Engineer: The target is a Cof subfamily protein of the haloacid dehalogenase superfamily, from Eubacteriales.

Target sequence: MSEYNIKLVGLDIDGTLLNSKNQISPRNHAAIRAAIDAGCRVIPATGRPLRGVLPEFLQIPGVDYAVTANGATVVRLADREFVIKNWISRARVQQLYQATQGLWRVFDVFTGGSGYCEQRNLDAAEEWAPRNMAPYMRMSRQPVESMWDFIASQEGFEKCTMFFTSEENRQKARQIAREMGGFAIVSSEANNLEVSDEGATKGLALLELGRMLGLEKSQVMACGDSENDLAMLEAVGLGVAMGNAPLAIQQKAAAVTATNDEDGVALALEKYVLGR

Starting minibinder: HSDSDSDREKEKLIDFLREMAEMLKEEKDGNGIDEMEKLIEEIIEDLEKGKFENAEEKAQELQSLVNKEFPDNNMLIMFADFALMFIRQLAESQ

Modelled complex:
């Protein structure tokens, strides 16, 4: 019997729920089913859009929400409704666009689970995309005629991505976004900035979903295995590091379970949800 | 979407797969590079012939080989994951 009273569990997928063979083990599957039958919600918490979770997670009966886009969007799976949106408002994206105009080569936006880029920039993607990435940009982005007009037609955005041909201009744009405040600002490539709402994190999205469902923070658990999960593990009521996580992450988590190849998710669910 | 849009999406996917093949040529030694390159060529051929289920099966095999032989190459892993995802999306639009 667990003293934790866990009712919501967020699971990272790669290196956490999936073993090194990219499979959900039978024991993990059975433990997830048992936790759901016991009245706990067990859901993915991922940086990817919902499509990147399918079909692995949809094969598990009873999974009903997903934290996607690193917490910018929480989706109810039954009807694909975005029940939580930690998005940047149109006005804030317009402000950012205007304040940084002249600094970036490309200003892309993400909304509704899709990325958007001006057609002329997609046509010339070799000029600004990181090495090897021009085909990916063309495949992954929806074209628009005018980014300004597109921004004006939407109410909010999961994130903005700026690409630069000048490091000086990139640093100026970073400082502008920092001074505007309320953003999380990261670089995923040497020549870009990604700007999202500061509340768009996997941990905060799990806690927000928990509150929507009437849960206390102490009833929210998460499992993860990497440095990008540390903030989530520290934010939830019970952060559980996988045994395959770096030692520094294990030492900062509230608990440690076995590796992803040793059914660590199942062991954590059995211990903390099922009281075994 | 129209047939013209579907053909355009297929061509973008083929360009994506060709870039993955070029990335594999740049890898030093790894087991199965020739097999991965052959799978990519076969996937492209399947897509050109409209054999989307065959392409999907080969993309799953490609993903498994990339994960096994290049576990530290995040870009190759990402390309394999997206290849499978894009093939599934194209197949569902048929």
């Amino acid at each position: 019997m667990s003293e934790y009273n866990i009712k919501l569990v967020g699971l990272d997928i790669d290196g956490t729920l999936l073993n090194s063979k990219n499979q959900i083990s039978p024991r993990n599957h059975a433990a997830i089913r048992a936790a759901i039958d016991a009245g706990c919600r067990v859901i993915p918490a991922t940086g990817r859009p919902l499509r990147g979770v399918l079909p692995e997670f949809l094969q598990i009966p009873g999974v009903d929400y997903a934290v996607t886009a690193n917490g910018a969007t929480v989706v109810r799976l039954a009807d694909r409704e975005f029940v939580i949106k930690n998005w940047i408002s149109r006005a804030r994206v317009q402000q950012l666009y205007q304040a940084t105009q002249g600094l970036w080569r490309v200003f892309d936006v993400f909304t509704g689970g899709s990325g958007y880029c001006e057609q002329r920039n997609l046509d010339a993607a070799e000029e600004w995309a990181p090495r090897n990435m021009a085909p990916y940009m063309r495949m992954s982005r929806q074209p628009v005629e005018s980014m300004w007009d597109f921004i004006a037609s939407q109410e909010g955005f999961e994130k903005c991505t700026m690409f630069f041909t000048s490091e000086e201009n990139r640093q100026k744009a970073r400082q502008i976004a920092r001074e505007m405040g309320g953003f999380a600002i990261v670089s995923s490539e040497a020549n870009n900035l990604e700007v999202s709402d500061e509340g768009a994190t996997k941990g905060l999205a799990l806690l927000e979903l928990g509150r929507m469902l009437g849960l206390e923070k102490s009833q929210v658990m998460a499992c993860g295995d990497s440095e990008n999960d540390l903030a989530m593990l520290e934010a939830v009521g019970l952060g559980v590091a996988m045994g395959n996580a770096p030692l520094a992450i294990q030492q900062k988590a509230a608990a440690v379970t076995a590796t992803n190849d040793e059914d660590g998710v199942a062991l954590a669910l059995e211990k903390y949800v099922l009281g075994r | 979407h129209s047939d013209s849009d579907s053909d355009r999406e297929k061509e973008k996917l083929i360009d994506f797969l060709r870039e993955m093949a070029e990335m594999l040529k740049e890898e030093k030694d790894g087991n199965g590079i020739d097999e991965m390159e052959k799978l990519i060529e076969e996937i492209i051929e399947d897509l050109e012939k409209g054999k989307f289920e065959n392409a999907e099966e080969k993309a799953q095999e490609l993903q498994s080989l990339v994960n096994k032989e290049f576990p530290d190459n995040n870009m190759l892993i990402m390309f394999a994951d997206f290849a499978l995802m894009f093939i599934r999306q194209l197949a569902e639009s048929q």

Analyst: Every structure and binding outcome here is a prediction from modelling, not a measurement.

Engineer: Binder F86, in helix 4, rests against target M139. Does F86Y strengthen binding?

Analyst: No, predicted binding gets far weaker, and the variant has no reliable placement on the target. Tyrosine adds only a hydroxyl, so the site may lack either room or a polar partner for it. We keep F86.

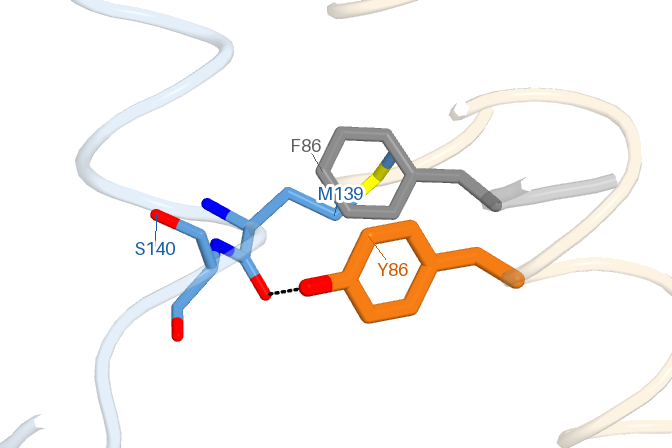
F86Y near target M139 and S140, with the old side chain gray, the new one orange and target residues blue. The close-ups each come from a single predicted structure, whose polar contacts are dashed; the text goes by what most predictions agree on, which may be fewer bonds.

Engineer: In helix 1, binder E19 hydrogen-bonds to target N132 and lies against P135. Does E19K disrupt the association?

Analyst: Yes, severely in the prediction, which settles on no clear binding mode. Lysine cannot accept a hydrogen bond as glutamate does, and it probably suffers from bringing positive charge near target R131. E19 stays.

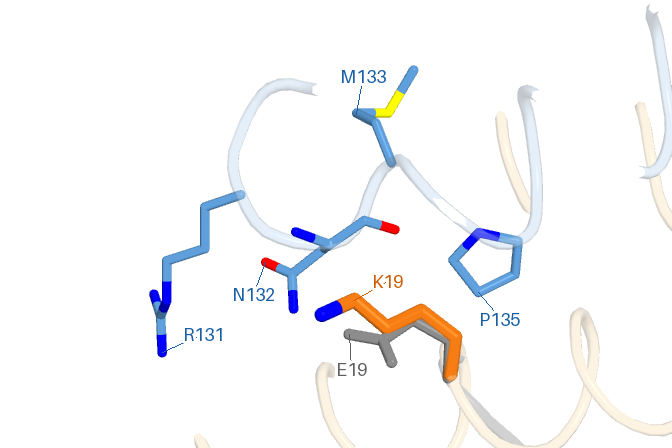
E19K laid onto the earlier design's pose, with target R131, N132, M133 and P135.

Engineer: Binder M75, in helix 4, contacts target M133. Is M75I positive, negative or null for affinity?

Analyst: Negative, most likely. The modelled complex becomes uncertain, so we keep methionine. Isoleucine is also hydrophobic, but it is shorter and branches near the backbone, and may not fit against M133 as a flexible chain can.

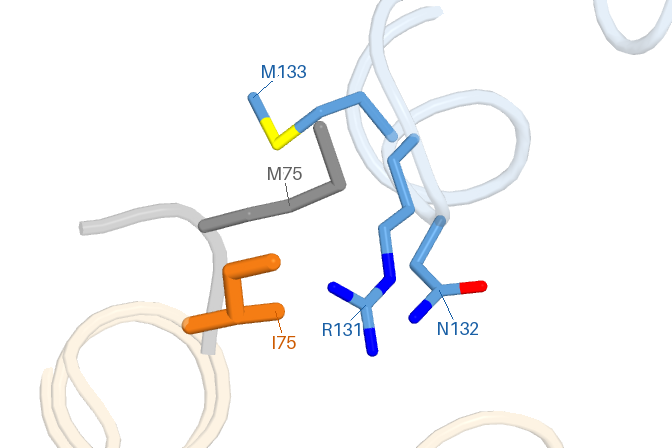
M75I with target R131, N132 and M133.

Engineer: Binder Q63, in helix 3, has no consistent target contact. Is Q63R better, worse or the same for binding?

Analyst: Better, by prediction, and it enters the working design. The arginine just grazes target N22, L54 and E56. Those contacts are light, but a long, positive side chain plausibly gains from attraction to the acidic E56.

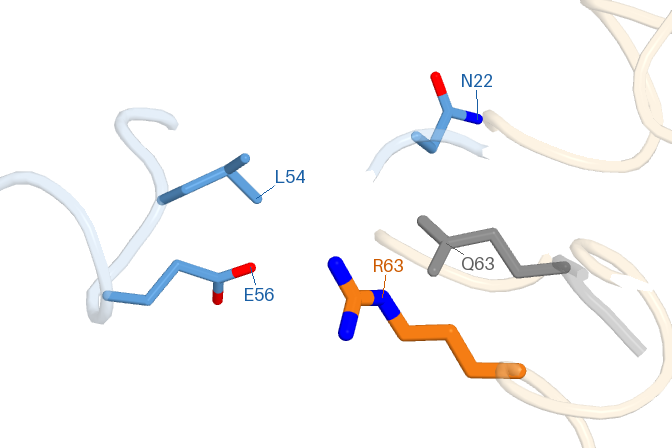
Q63R with target N22, L54 and E56.

Engineer: Binder M78, in helix 4, also lies against target M133. Does M78F strengthen binding?

Analyst: Yes, predicted binding is stronger. The phenylalanine keeps M133 and reaches Y136 on the same target helix. Its broad ring probably covers more of this hydrophobic surface. F78 is carried forward alongside R63.

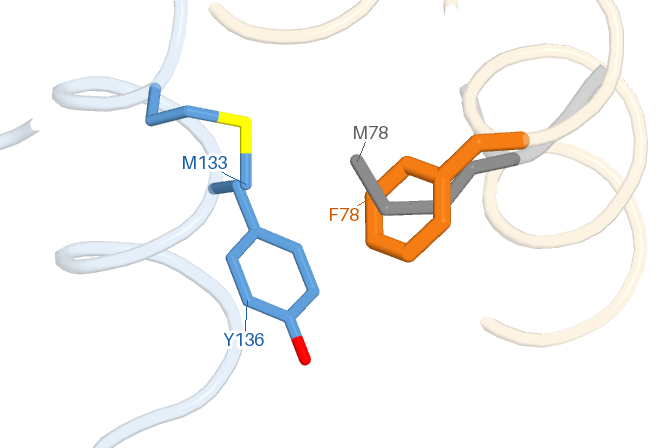
M78F with target M133 and Y136.

Engineer: Binder D15, in helix 1, only brushes target P135. Does D15V disrupt the association?

Analyst: Yes, the predicted disruption is large. Valine makes fuller contact with P135, but binder E19 loses its hydrogen bond to target N132. The new contact may nudge helix 1 out of its preferred position, and valine is a poor helix former. We keep D15.

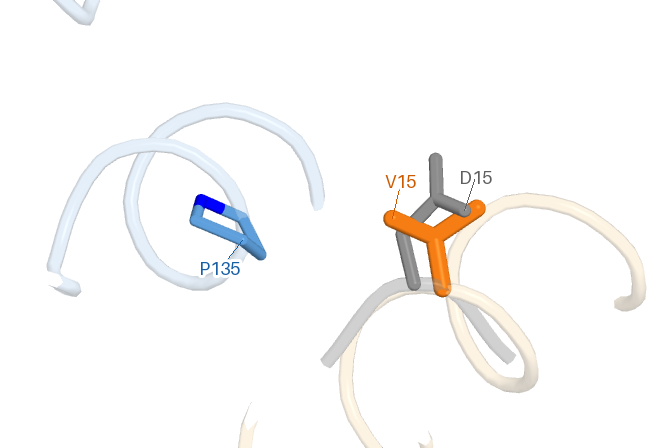
D15V with target P135.

Engineer: Binder M85, in helix 4, sits against target G52. How does M85N rate for affinity?

Analyst: Strongly negative, most likely, with no dependable docking in the model. Glycine leaves an open patch that a long, nonpolar side chain can cover, and the short, polar asparagine presumably covers it poorly. M85 remains.

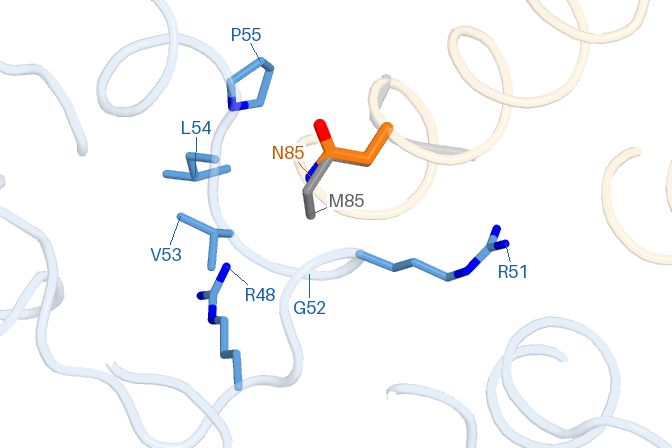
M85N laid onto the earlier design's pose, with target R48, R51, G52, V53, L54 and P55.

Engineer: In the working design, binder F86 touches target Y136, M139 and S140. Is F86S better, worse or the same?

Analyst: Far worse, as modelled. Serine hardly reaches M139, and the binder shifts. New polar contacts form, including a salt bridge from binder E9 to target R51, but binder E19 and M23 let go of target N132. Taken with F86Y, this suggests the site wants a large ring without a polar tip. F86 stays.

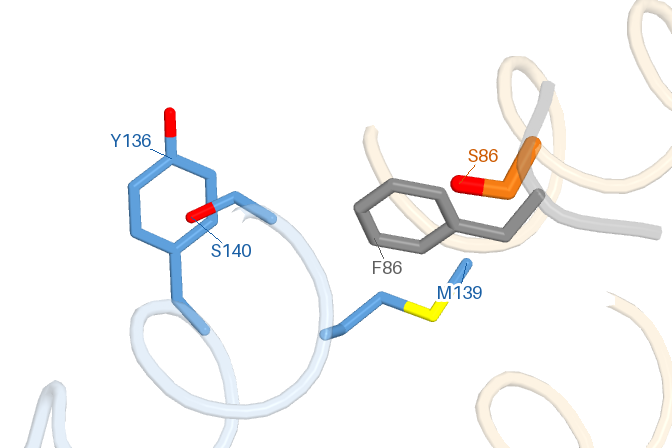
F86S with target Y136, M139 and S140.

Engineer: Binder I77, in helix 4, makes glancing contact with N22 in a target loop. Does I77Y strengthen binding?

Analyst: No, binding is expected to be far weaker. Tyrosine presses against N22, and binder F16, F79 and F82 gain contacts with the target methionines. However, the E19 hydrogen bond to target N132 goes, as does the contact between binder F86 and target Y136. The larger ring may wedge the interface out of alignment, so we retain I77.

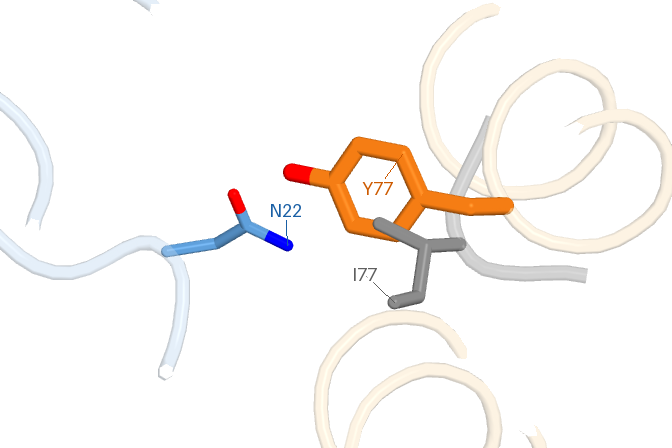
I77Y with target N22.

Engineer: Binder Q89, late in helix 4, lightly touches target R51. Does Q89E disrupt the association?

Analyst: No, the prediction is that it promotes association. Glutamate forms a salt bridge with R51. Its shape is nearly that of glutamine, so the charge is the likely source of the gain. E89 joins the working design.

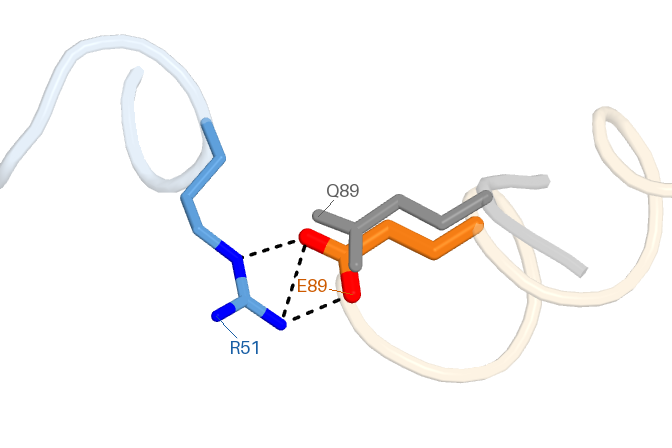
Q89E with target R51.

Engineer: This step pairs E9T in helix 1 with D81L in helix 4. Binder E9 skims target M139, and binder D81 has a salt bridge to target R48. How does the pair rate for affinity?

Analyst: Positive, most likely, and both are carried forward. T9 settles against target M139 and L81 against target P55, while the R48 salt bridge and binder M85's contact with target G52 are lost. Replacing charges beside nonpolar surfaces may outweigh those losses, but neither substitution is tested alone, so the credit cannot be divided.

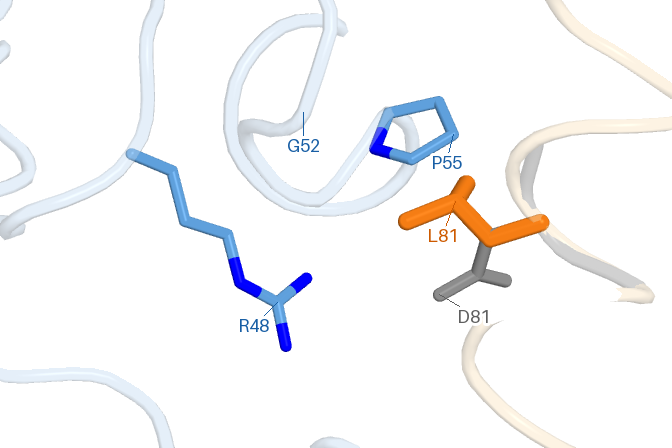
D81L with target R48, G52 and P55, the old binder laid onto the new pose.

Engineer: Binder E92, at the end of helix 4, makes no lasting target contact. Is E92M better, worse or the same?

Analyst: About the same in predicted binding. Methionine finds no stable partner either, though binder L81 picks up target G52. The position seems to lie outside the interface, and the working design keeps E92.

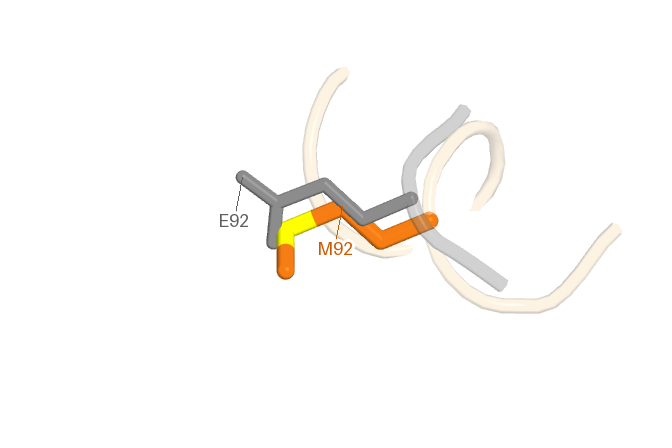
E92M, with no target residue near enough to draw.

Engineer: Binder E89 holds the salt bridge to target R51. Does E89Y strengthen binding?

Analyst: No, modelled binding gets far weaker. Tyrosine makes no sustained target contact, and the binder moves. Its E19 and M23 leave target N132, with E19 pairing with target R138 instead. Since the neutral glutamine was tolerated here, the ring's bulk probably adds to the cost of losing the charge. We keep E89.

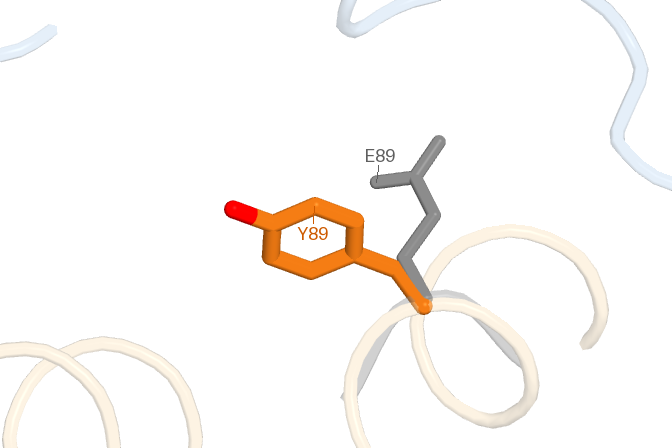
E89Y, with the old binder laid onto the new pose and no target residue near enough to draw.

Engineer: Binder D7, in helix 1, has no regular target contact, and binder M85 now rests on target P55. Do D7E and M85N together disrupt the association?

Analyst: Yes, the prediction shows a large disruption, and neither is kept. E7 remains out of contact. N85 hydrogen-bonds to the backbone of target R51 and V53, but binder E19 and M23 lose target N132. M85N also fared badly alone, making it the likelier cause. Backbone hydrogen bonds apparently do not replace the methionine's nonpolar contact.

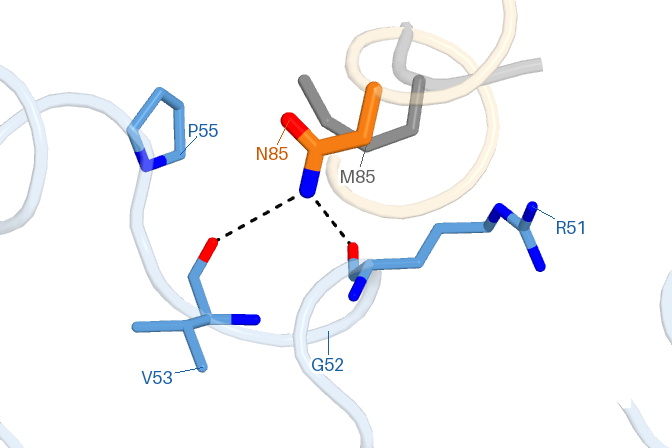
M85N with target R51, G52, V53 and P55.

Engineer: Which design is best overall?

Analyst: The one carrying E9T, Q63R, M78F, D81L and Q89E. It is predicted to bind far better than the start, with a confidently modelled interface.

Final sequence: HSDSDSDRTKEKLIDFLREMAEMLKEEKDGNGIDEMEKLIEEIIEDLEKGKFENAEEKAQELRSLVNKEFPDNNMLIFFALFALMFIRELAESQ

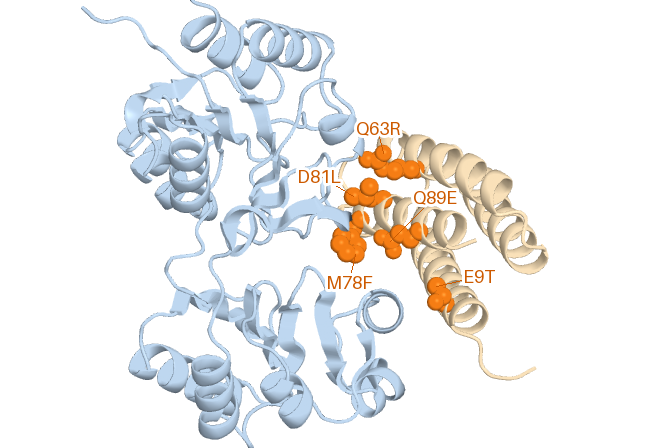
The final complex, with the target pale blue, the binder pale orange and side chains that differ from the start as orange spheres.

Engineer: What does this target want from a binder?

Analyst: The predictions favor hydrophobic cover for the target helix bearing M133, P135, Y136 and M139. That means a flexible methionine at binder position 75 and phenylalanines at 78 and 86, supported by the untested F16 and F82. Binder M85 and L81 cover target P55, though the evidence for L81 is shared with T9, which meets target M139.

They also favor well-placed polar partners: binder E89 for target R51, binder R63 for target E56, with which it forms a salt bridge in the final model, and binder E19 for target N132. Every variant seen to lose that N132 hydrogen bond is predicted to bind far worse, whatever contacts it gains.

On the binder, the predictions argue against lysine at 19, valine at 15, isoleucine at 75, tyrosine at 77, 86 or 89, and small polar residues at 85 or 86.